The target was a type II toxin-antitoxin system VapC family toxin from bacteria.

Target sequence: MIIDTSAIVAIVKGEPDAEALLVTMRDAESLRMPTPNALELSIVLGPGRLDRLMDLLQQLGIRLIDFTHQHLLVAQHAHATYGRGSGSKAKLDFGDCMVYALAKVLDEPLLFKGDDFAHTDITPAR

Starting minibinder sequence: GIDLDQLALDPFKTIMGERATEEAQRKVREFLSKLSDKEKVEVIVRFIYIMLFGTPEDVIAYLRSR

Predicted complex (target, then binder):
């Protein structure tokens, strides 16, 4: 299972679906996030929380996966197909294209919040 | 994946540091043992928030309010 930044933000902020996201992650055999999306998450949560964020990712059992050239090629295609200005309803941003690429390369479902991935060919985890 | 008691205990230990004694952890386990899965998830969400944005005193106040 691939974890988008939006799922972690929802959990951390205690959004209404935080419980369902945590249960879905608990029941998964594996949890993975691309390294650039962990950076995106650290930026969203703000400075001075990096050590606590890294502890949280470890406590949740999230493995960080290096972003490769293969992932880049898939992410570029995803942006052309689903990115802003493509005409797609998905409107994938910079971070979305990178997590999309890992999910496609590993052929794994994606855990996310919001509508962006719902209009893609990604299999949702919940 | 990780069980719900562990998902609460891990952030508790990170928040409290050296103050997360074996006795303190036993008291938290006893507290958790009386909760439904839904209630445990609520505790986990609160502890994760305090781990990132709060203090040890916020955990103590939360547990005392229960």
């Amino acid at each position: 299972m691939i974890i988008d930044t939006s799922a972690i933000v929802a959990i951390v902020k205690g959004e209404p679906d935080a419980e369902a996201l945590l249960v879905t992650m608990r029941d998964a055999e594996s949890l993975r996030m691309p390294t650039p999306n962990a950076l995106e998450l650290s930026i969203v949560l703000g400075p001075g929380r990096l050590d606590r964020l890294m502890d949280l990712l470890q406590q949740l059992g999230i493995r960080l996966i290096d972003f490769t050239h293969q992932h880049l090629l898939v992410a570029q295609h995803a942006h052309a197909t689903y990115g802003r200005g493509s005409g797609s309803k998905a409107k994938l941003d910079f971070g979305d294209c990178m997590v999309y690429a890992l999910a496609k390369v590993l052929d794994e479902p994606l855990l996310f919040k919001g509508d962006d991935f719902a209009h893609t060919d990604i299999t949702p985890a919940r | 994946g990780i069980d719900l008691d562990q998902l609460a205990l891990d952030p508790f230990k990170t928040i409290m540091g050296e103050r997360a004694t074996e006795e303190a952890q036993r008291k938290v386990r006893e507290f958790l043992s009386k909760l439904s899965d839904k209630e445990k998830v609520e505790v986990i969400v609160r502890f994760i928030y305090i781990m990132l944005f709060g203090t040890p005193e916020d955990v103590i106040a939360y547990l005392r309010s229960r």

Nothing here rests on binding measurements; every structure and outcome was predicted by computation.

The first candidate carried G1M, in the loop at the binder's N terminus, where glycine only grazed target Arg26 and Ala28. In silico it performed on a par with the starting design, which remained the incumbent. Met1 lay against target Arg26 and Asp27, but contact made from a presumably mobile chain end seemed to be worth little.

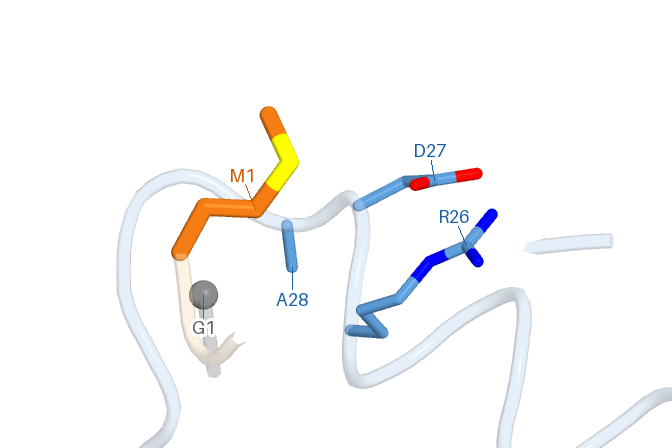
G1M beside target Arg26, Asp27 and Ala28, with the old side chain in gray, the new one in orange and target residues in blue. Dashes in these pictures mark polar contacts in a single prediction; a bond that most other predictions lack is treated as absent in the text.

F53T replaced a ring in the binder's third helix that rested on target Val12 and Arg49. The computed result was a draw, and the incumbent stayed. Thr53 made no lasting contact, and the surroundings adjusted: binder Val45 and Tyr49 reached target Glu19 and Lys13, respectively, while the backbone hydrogen bond to target Arg49 passed from binder Leu52 to Gly54. These gains may have offset the missing ring.

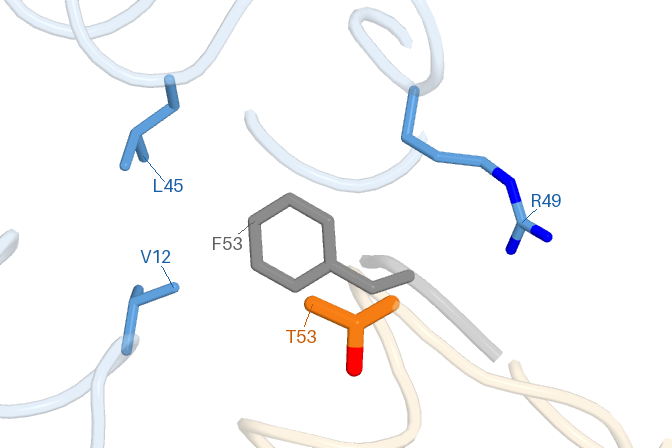
F53T with target Val12, Leu45 and Arg49.

M51Q changed a methionine of the same helix that lay across target Arg52, Asp55, Leu56 and Gln59. This candidate neither outperformed nor underperformed the incumbent in silico and was not kept. Gln51 stayed against target Arg52, retained the backbone hydrogen bond to it, and added hydrogen bonds to that residue's backbone and to target Gln59. In this background, polar bonds apparently made up for lost packing.

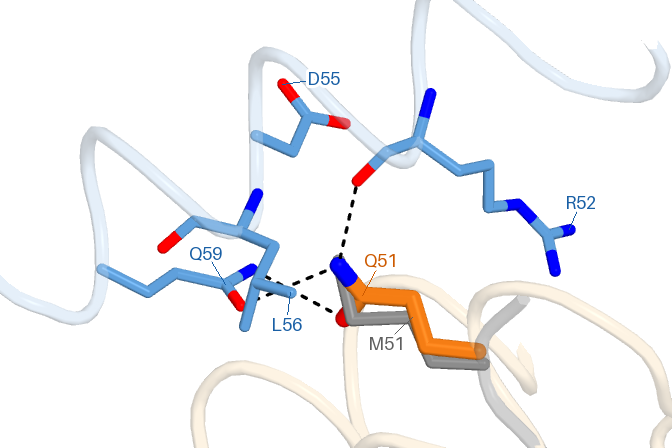
M51Q with target Arg52, Asp55, Leu56 and Gln59.

R46E reversed the charge of a third-helix residue that had no persistent contact with the target. Predicted performance was essentially unchanged, so binder Arg46 was retained. Glu46 did not engage the target either, which probably explained why the charge mattered so little.

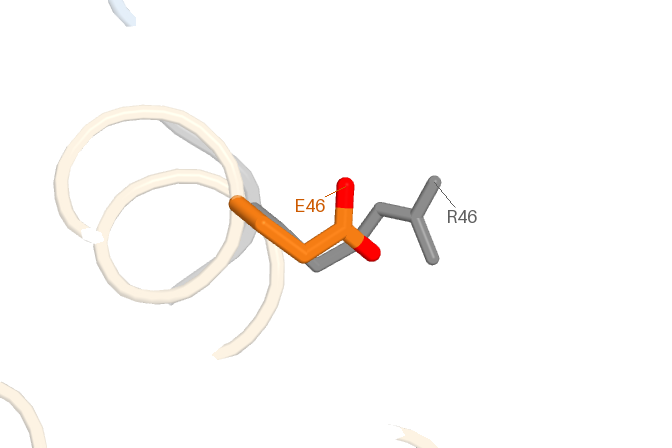
R46E, with no target residue near enough to be drawn.

Next came L52F, also in the third helix. Binder Leu52 touched target Val12 and Arg52, and its backbone hydrogen-bonded to target Arg49. The candidate outperformed the starting design in silico and became the incumbent. Phe52 preserved those interactions and also packed against target Leu45, Arg49, Leu53 and Leu56. Elsewhere, binder Val45 met target Glu19 and binder Tyr49 and Phe53 met target Lys13, although binder Met51 let go of target Gln59. The larger ring probably filled a hydrophobic pocket that leucine had only partly occupied, with the aliphatic stems of the arginines forming part of its wall.

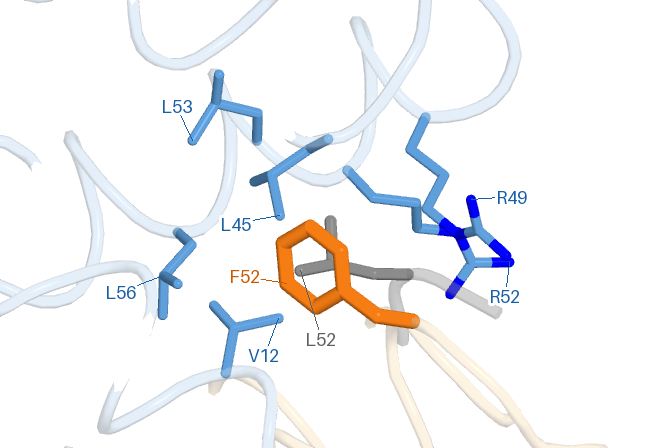
L52F among target Val12, Leu45, Arg49, Arg52, Leu53 and Leu56.

G1M was then tried with Phe52 in place, the terminal glycine still only brushing target Arg26 and Ala28. It came out level with the incumbent in silico and was dropped. Met1 merely skimmed target Arg26, Asp27 and Ala28, suggesting that there was no pocket for it to settle into.

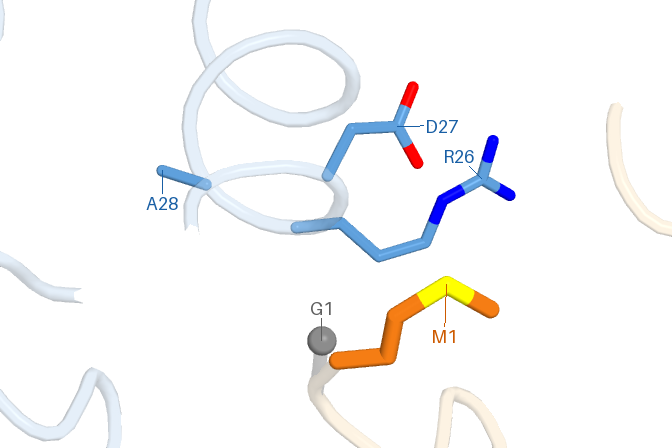
G1M near target Arg26, Asp27 and Ala28.

V41D put a carboxylate into the third helix, where valine had leaned on target Glu19 and Val23. In silico, the candidate underperformed the incumbent. Asp41 gave up that packing for a salt bridge with target Arg26, which in turn lost its salt bridge with binder Asp37 and its backbone hydrogen bond with binder Ile2. The new ion pair therefore seemed only to displace existing interactions, at the further cost of a nonpolar contact.

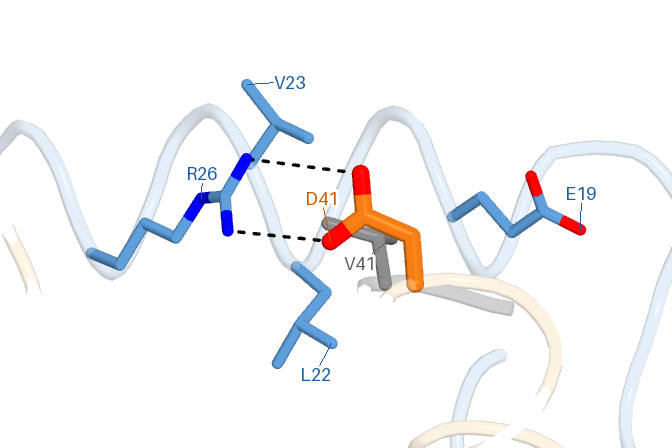
V41D with target Glu19, Leu22, Val23 and Arg26.

I44F enlarged a third-helix residue that sat against target Leu22. This mutation underperformed by a wide margin in the predictions. Phe44 kept that contact and reached target Leu60, and binder Val41 shifted from target Val23 to Leu22. However, binder Val45 lost target Glu19, and the backbone bond between binder Ile2 and target Arg26 disappeared. The ring was probably too bulky for this spot and disturbed the seating of its neighbours.

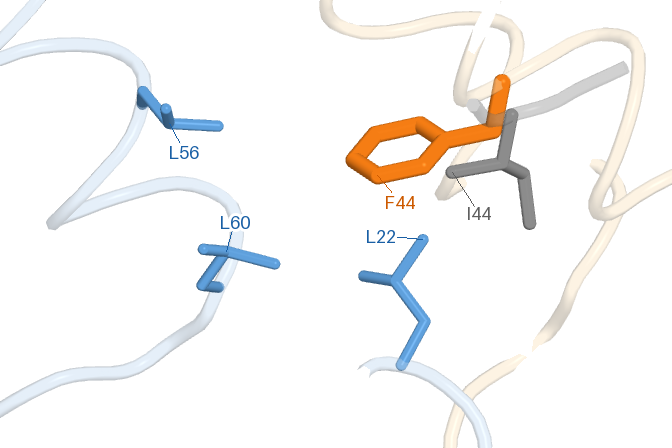
I44F with target Leu22, Leu56 and Leu60.

One residue along, V45W replaced a valine in contact with target Ala18 and Glu19. The candidate heavily underperformed the incumbent in silico. No reliable bound arrangement emerged, so there were no new contacts to interpret. A plausible guess is that an indole could not fit where the binder helix passed close to the target helix.

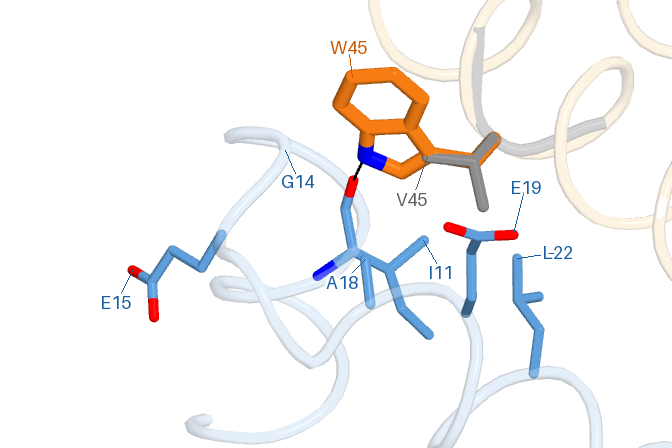
V45W with target Ile11, Gly14, Glu15, Ala18, Glu19 and Leu22.

V41H returned to the binder valine lying against target Glu19 and Val23. It underperformed in silico, and valine stayed. His41 touched the same residues, yet binder Ile2 lost its backbone bond with target Arg26, and binder Phe53 lost target Arg49. Since aspartate had broken the same backbone bond, a compact nonpolar residue here may have helped the binder's N terminus stay seated.

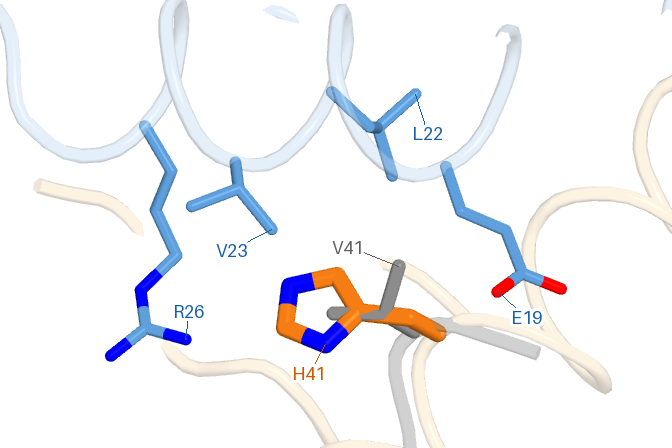
V41H with target Glu19, Leu22, Val23 and Arg26.

V45P substituted proline for the third-helix valine that faced target Ala18 and Glu19. The predictions had it underperforming the incumbent severely. Pro45 held on to target Ala18 and exchanged Glu19 for Leu22, while binder Phe53 parted from target Lys13. Those modest changes hardly explained so large a drop. More likely, proline, which lacks the amide hydrogen needed for helical bonding, distorted the binder's main contact helix.

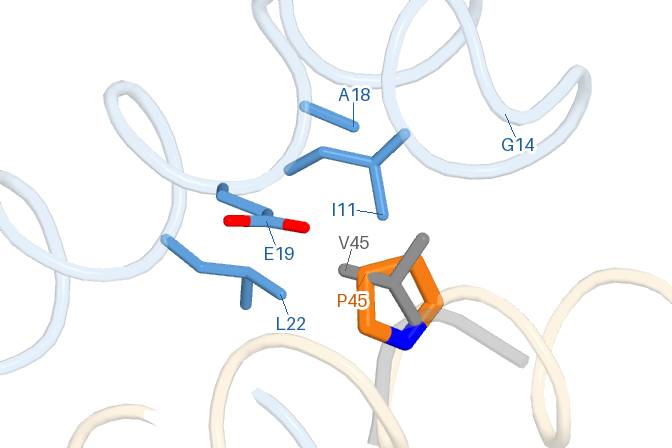
V45P with target Ile11, Gly14, Ala18, Glu19 and Leu22.

F52Y added a hydroxyl to the binder ring nestled among target Val12, Leu45, Arg49, Arg52, Leu53 and Leu56. Tyrosine underperformed phenylalanine in silico. Tyr52 hydrogen-bonded to the backbone of target Leu53 but lost the contact with target Leu56 and the backbone bond to target Arg49, from which binder Phe53 also withdrew. The new bond probably did not repay the cost of placing a polar group in a greasy pocket.

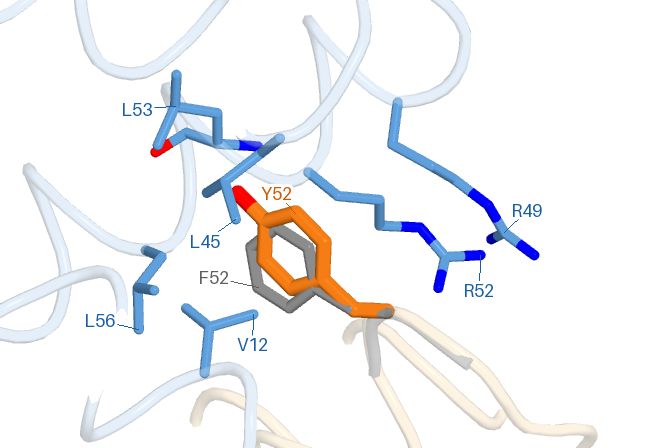
F52Y among target Val12, Leu45, Arg49, Arg52, Leu53 and Leu56.

M51Q was revisited next to binder Phe52, where the methionine now contacted target Arg52, Asp55 and Leu56. This time the candidate underperformed in silico. Gln51 hydrogen-bonded to target Gln59 and, through its backbone, to target Arg52, but the methionine's packing was gone, as was the contact between binder Phe53 and target Lys13. The same mutation had been neutral beside binder Leu52, so the value of methionine appeared to depend on its neighbour.

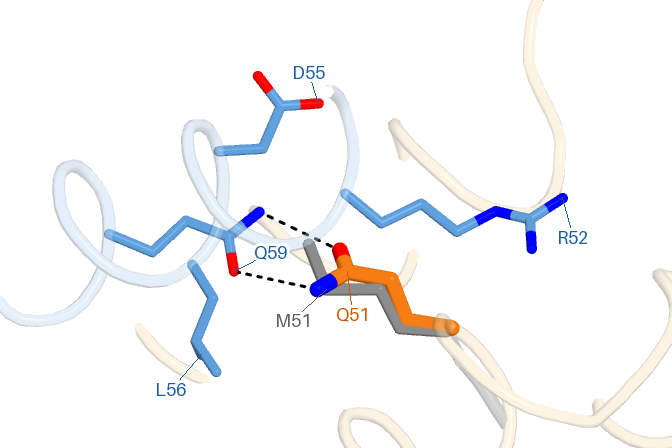
M51Q beside target Arg52, Asp55, Leu56 and Gln59.

D37Q removed the charge from the third-helix aspartate that formed a salt bridge with target Arg26. The candidate matched the incumbent in silico without replacing it. Gln37 hydrogen-bonded to the same arginine, so a neutral polar partner seemed to serve about as well as an acid.

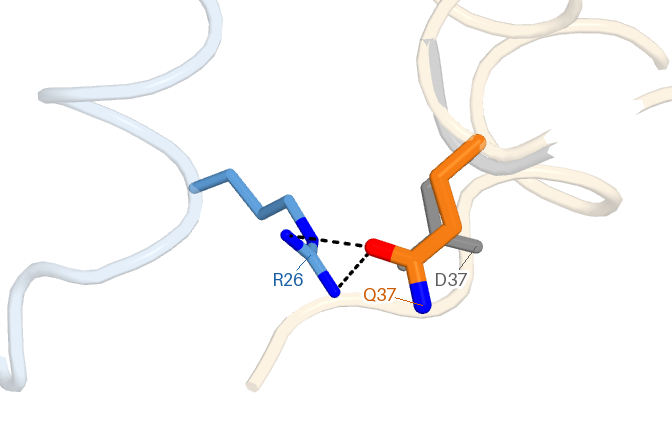
D37Q with target Arg26.

In the binder's first helix, L4M altered a leucine resting against target Arg26. The computed outcome barely moved, and leucine was kept. Met4 made the same contact, as might be expected of a similarly sized hydrophobic residue. The salt bridge from binder Asp37 to that arginine was lost, another hint that it was dispensable.

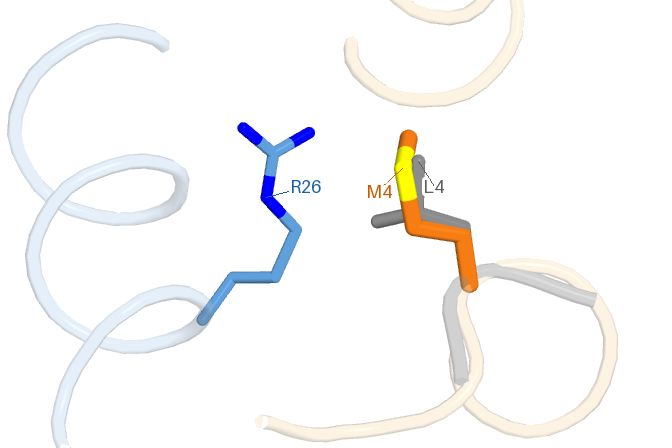
L4M with target Arg26.

P11L, also in the first helix, replaced a proline that made only glancing contact with target Gln59. In silico this candidate outperformed the incumbent, and Leu11 was carried forward alongside Phe52. The leucine itself only skirted target Leu56 and Gln59, so its own contacts did not account for the gain. Elsewhere, binder Gly1 formed a backbone-to-backbone hydrogen bond with target Ala28, binder Ile2 reached target Met25, and binder Leu7 met target Gln59. Removing proline may have regularized the helix and let the N-terminal segment lie closer to the target.

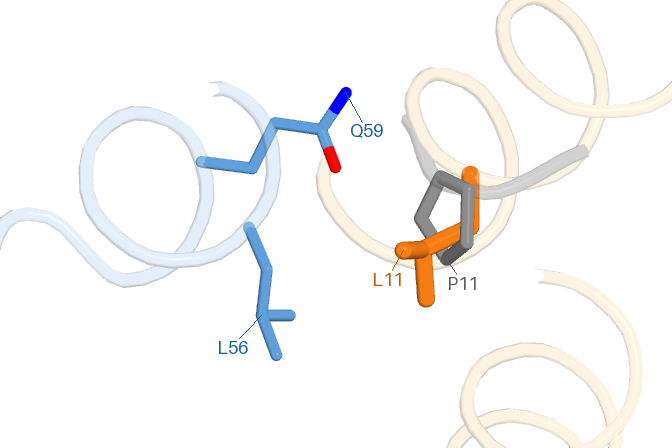
P11L with target Leu56 and Gln59.

F52Y was repeated on this incumbent, whose Phe52 was still surrounded by target Val12, Leu45, Arg49, Arg52, Leu53 and Leu56. Once more it underperformed in silico. Tyr52 kept the backbone bond to target Arg49 but lost target Arg52 and Leu56, while binder Met51 and Phe53 lost target Asp55 and Arg49, respectively. In both backgrounds, the hydroxyl seemed to push the ring out of its preferred seat.

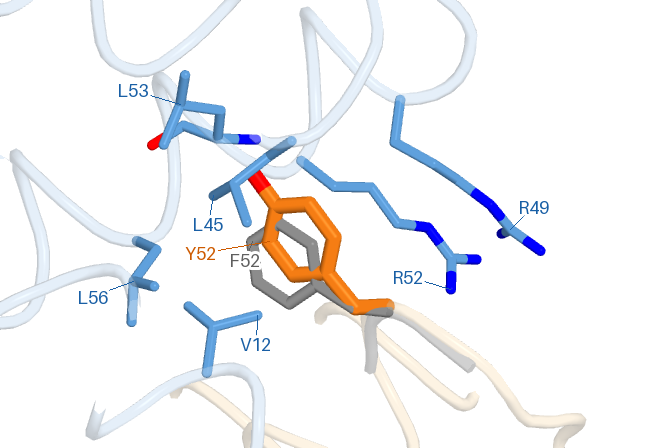
F52Y with target Val12, Leu45, Arg49, Arg52, Leu53 and Leu56.

The best design overall was P11L/L52F, which far outperformed the starting design in silico and had a confidently predicted interface.

Final sequence: GIDLDQLALDLFKTIMGERATEEAQRKVREFLSKLSDKEKVEVIVRFIYIMFFGTPEDVIAYLRSR

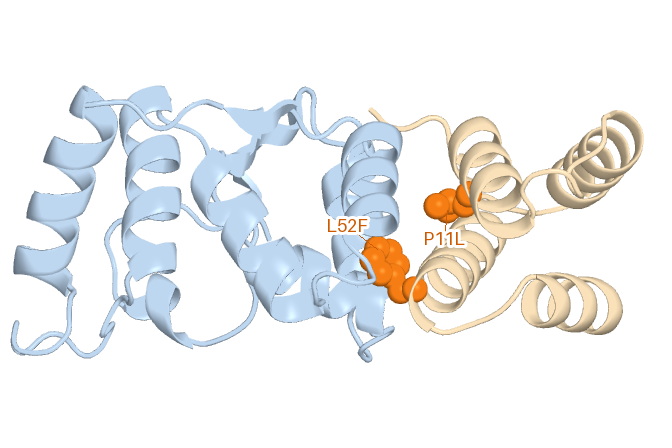
The whole final complex, with the target in pale blue, the binder in pale orange and the side chains changed by P11L/L52F as orange spheres.

Taken together, the predictions favored a binder anchored by the hydrophobic face of its third helix. Binder position 52 did best with phenylalanine, larger than leucine and free of tyrosine's hydroxyl, in the pocket lined by target Val12, Leu45, Leu53 and Leu56. Beside that ring, methionine was preferred to glutamine at position 51. Binder Ile48, never varied, covered target Ile11, Val12 and Leu56, and binder Tyr49 and Phe53 met target Lys13, although the latter ring had been dispensable in the starting design. Against the target helix running from Ala18 to Val23, the models favored the compact, branched aliphatic side chains of binder Val41, Ile44 and Val45.

The binder's N-terminal region supplied a second patch, with Gly1 and Ile2 pairing their backbones with target Ala28 and Arg26, and Leu7, Asp10 and Thr14 gathering around target Gln59. Here the predictions favored leucine over proline at binder position 11. They were indifferent to the mutations tried at binder positions 1, 4, 37 and 46. They argued against aspartate or histidine at 41, bulky aromatics at 44 or 45, and proline within the contact helix, and against trading a good nonpolar fit for an extra hydrogen bond or salt bridge.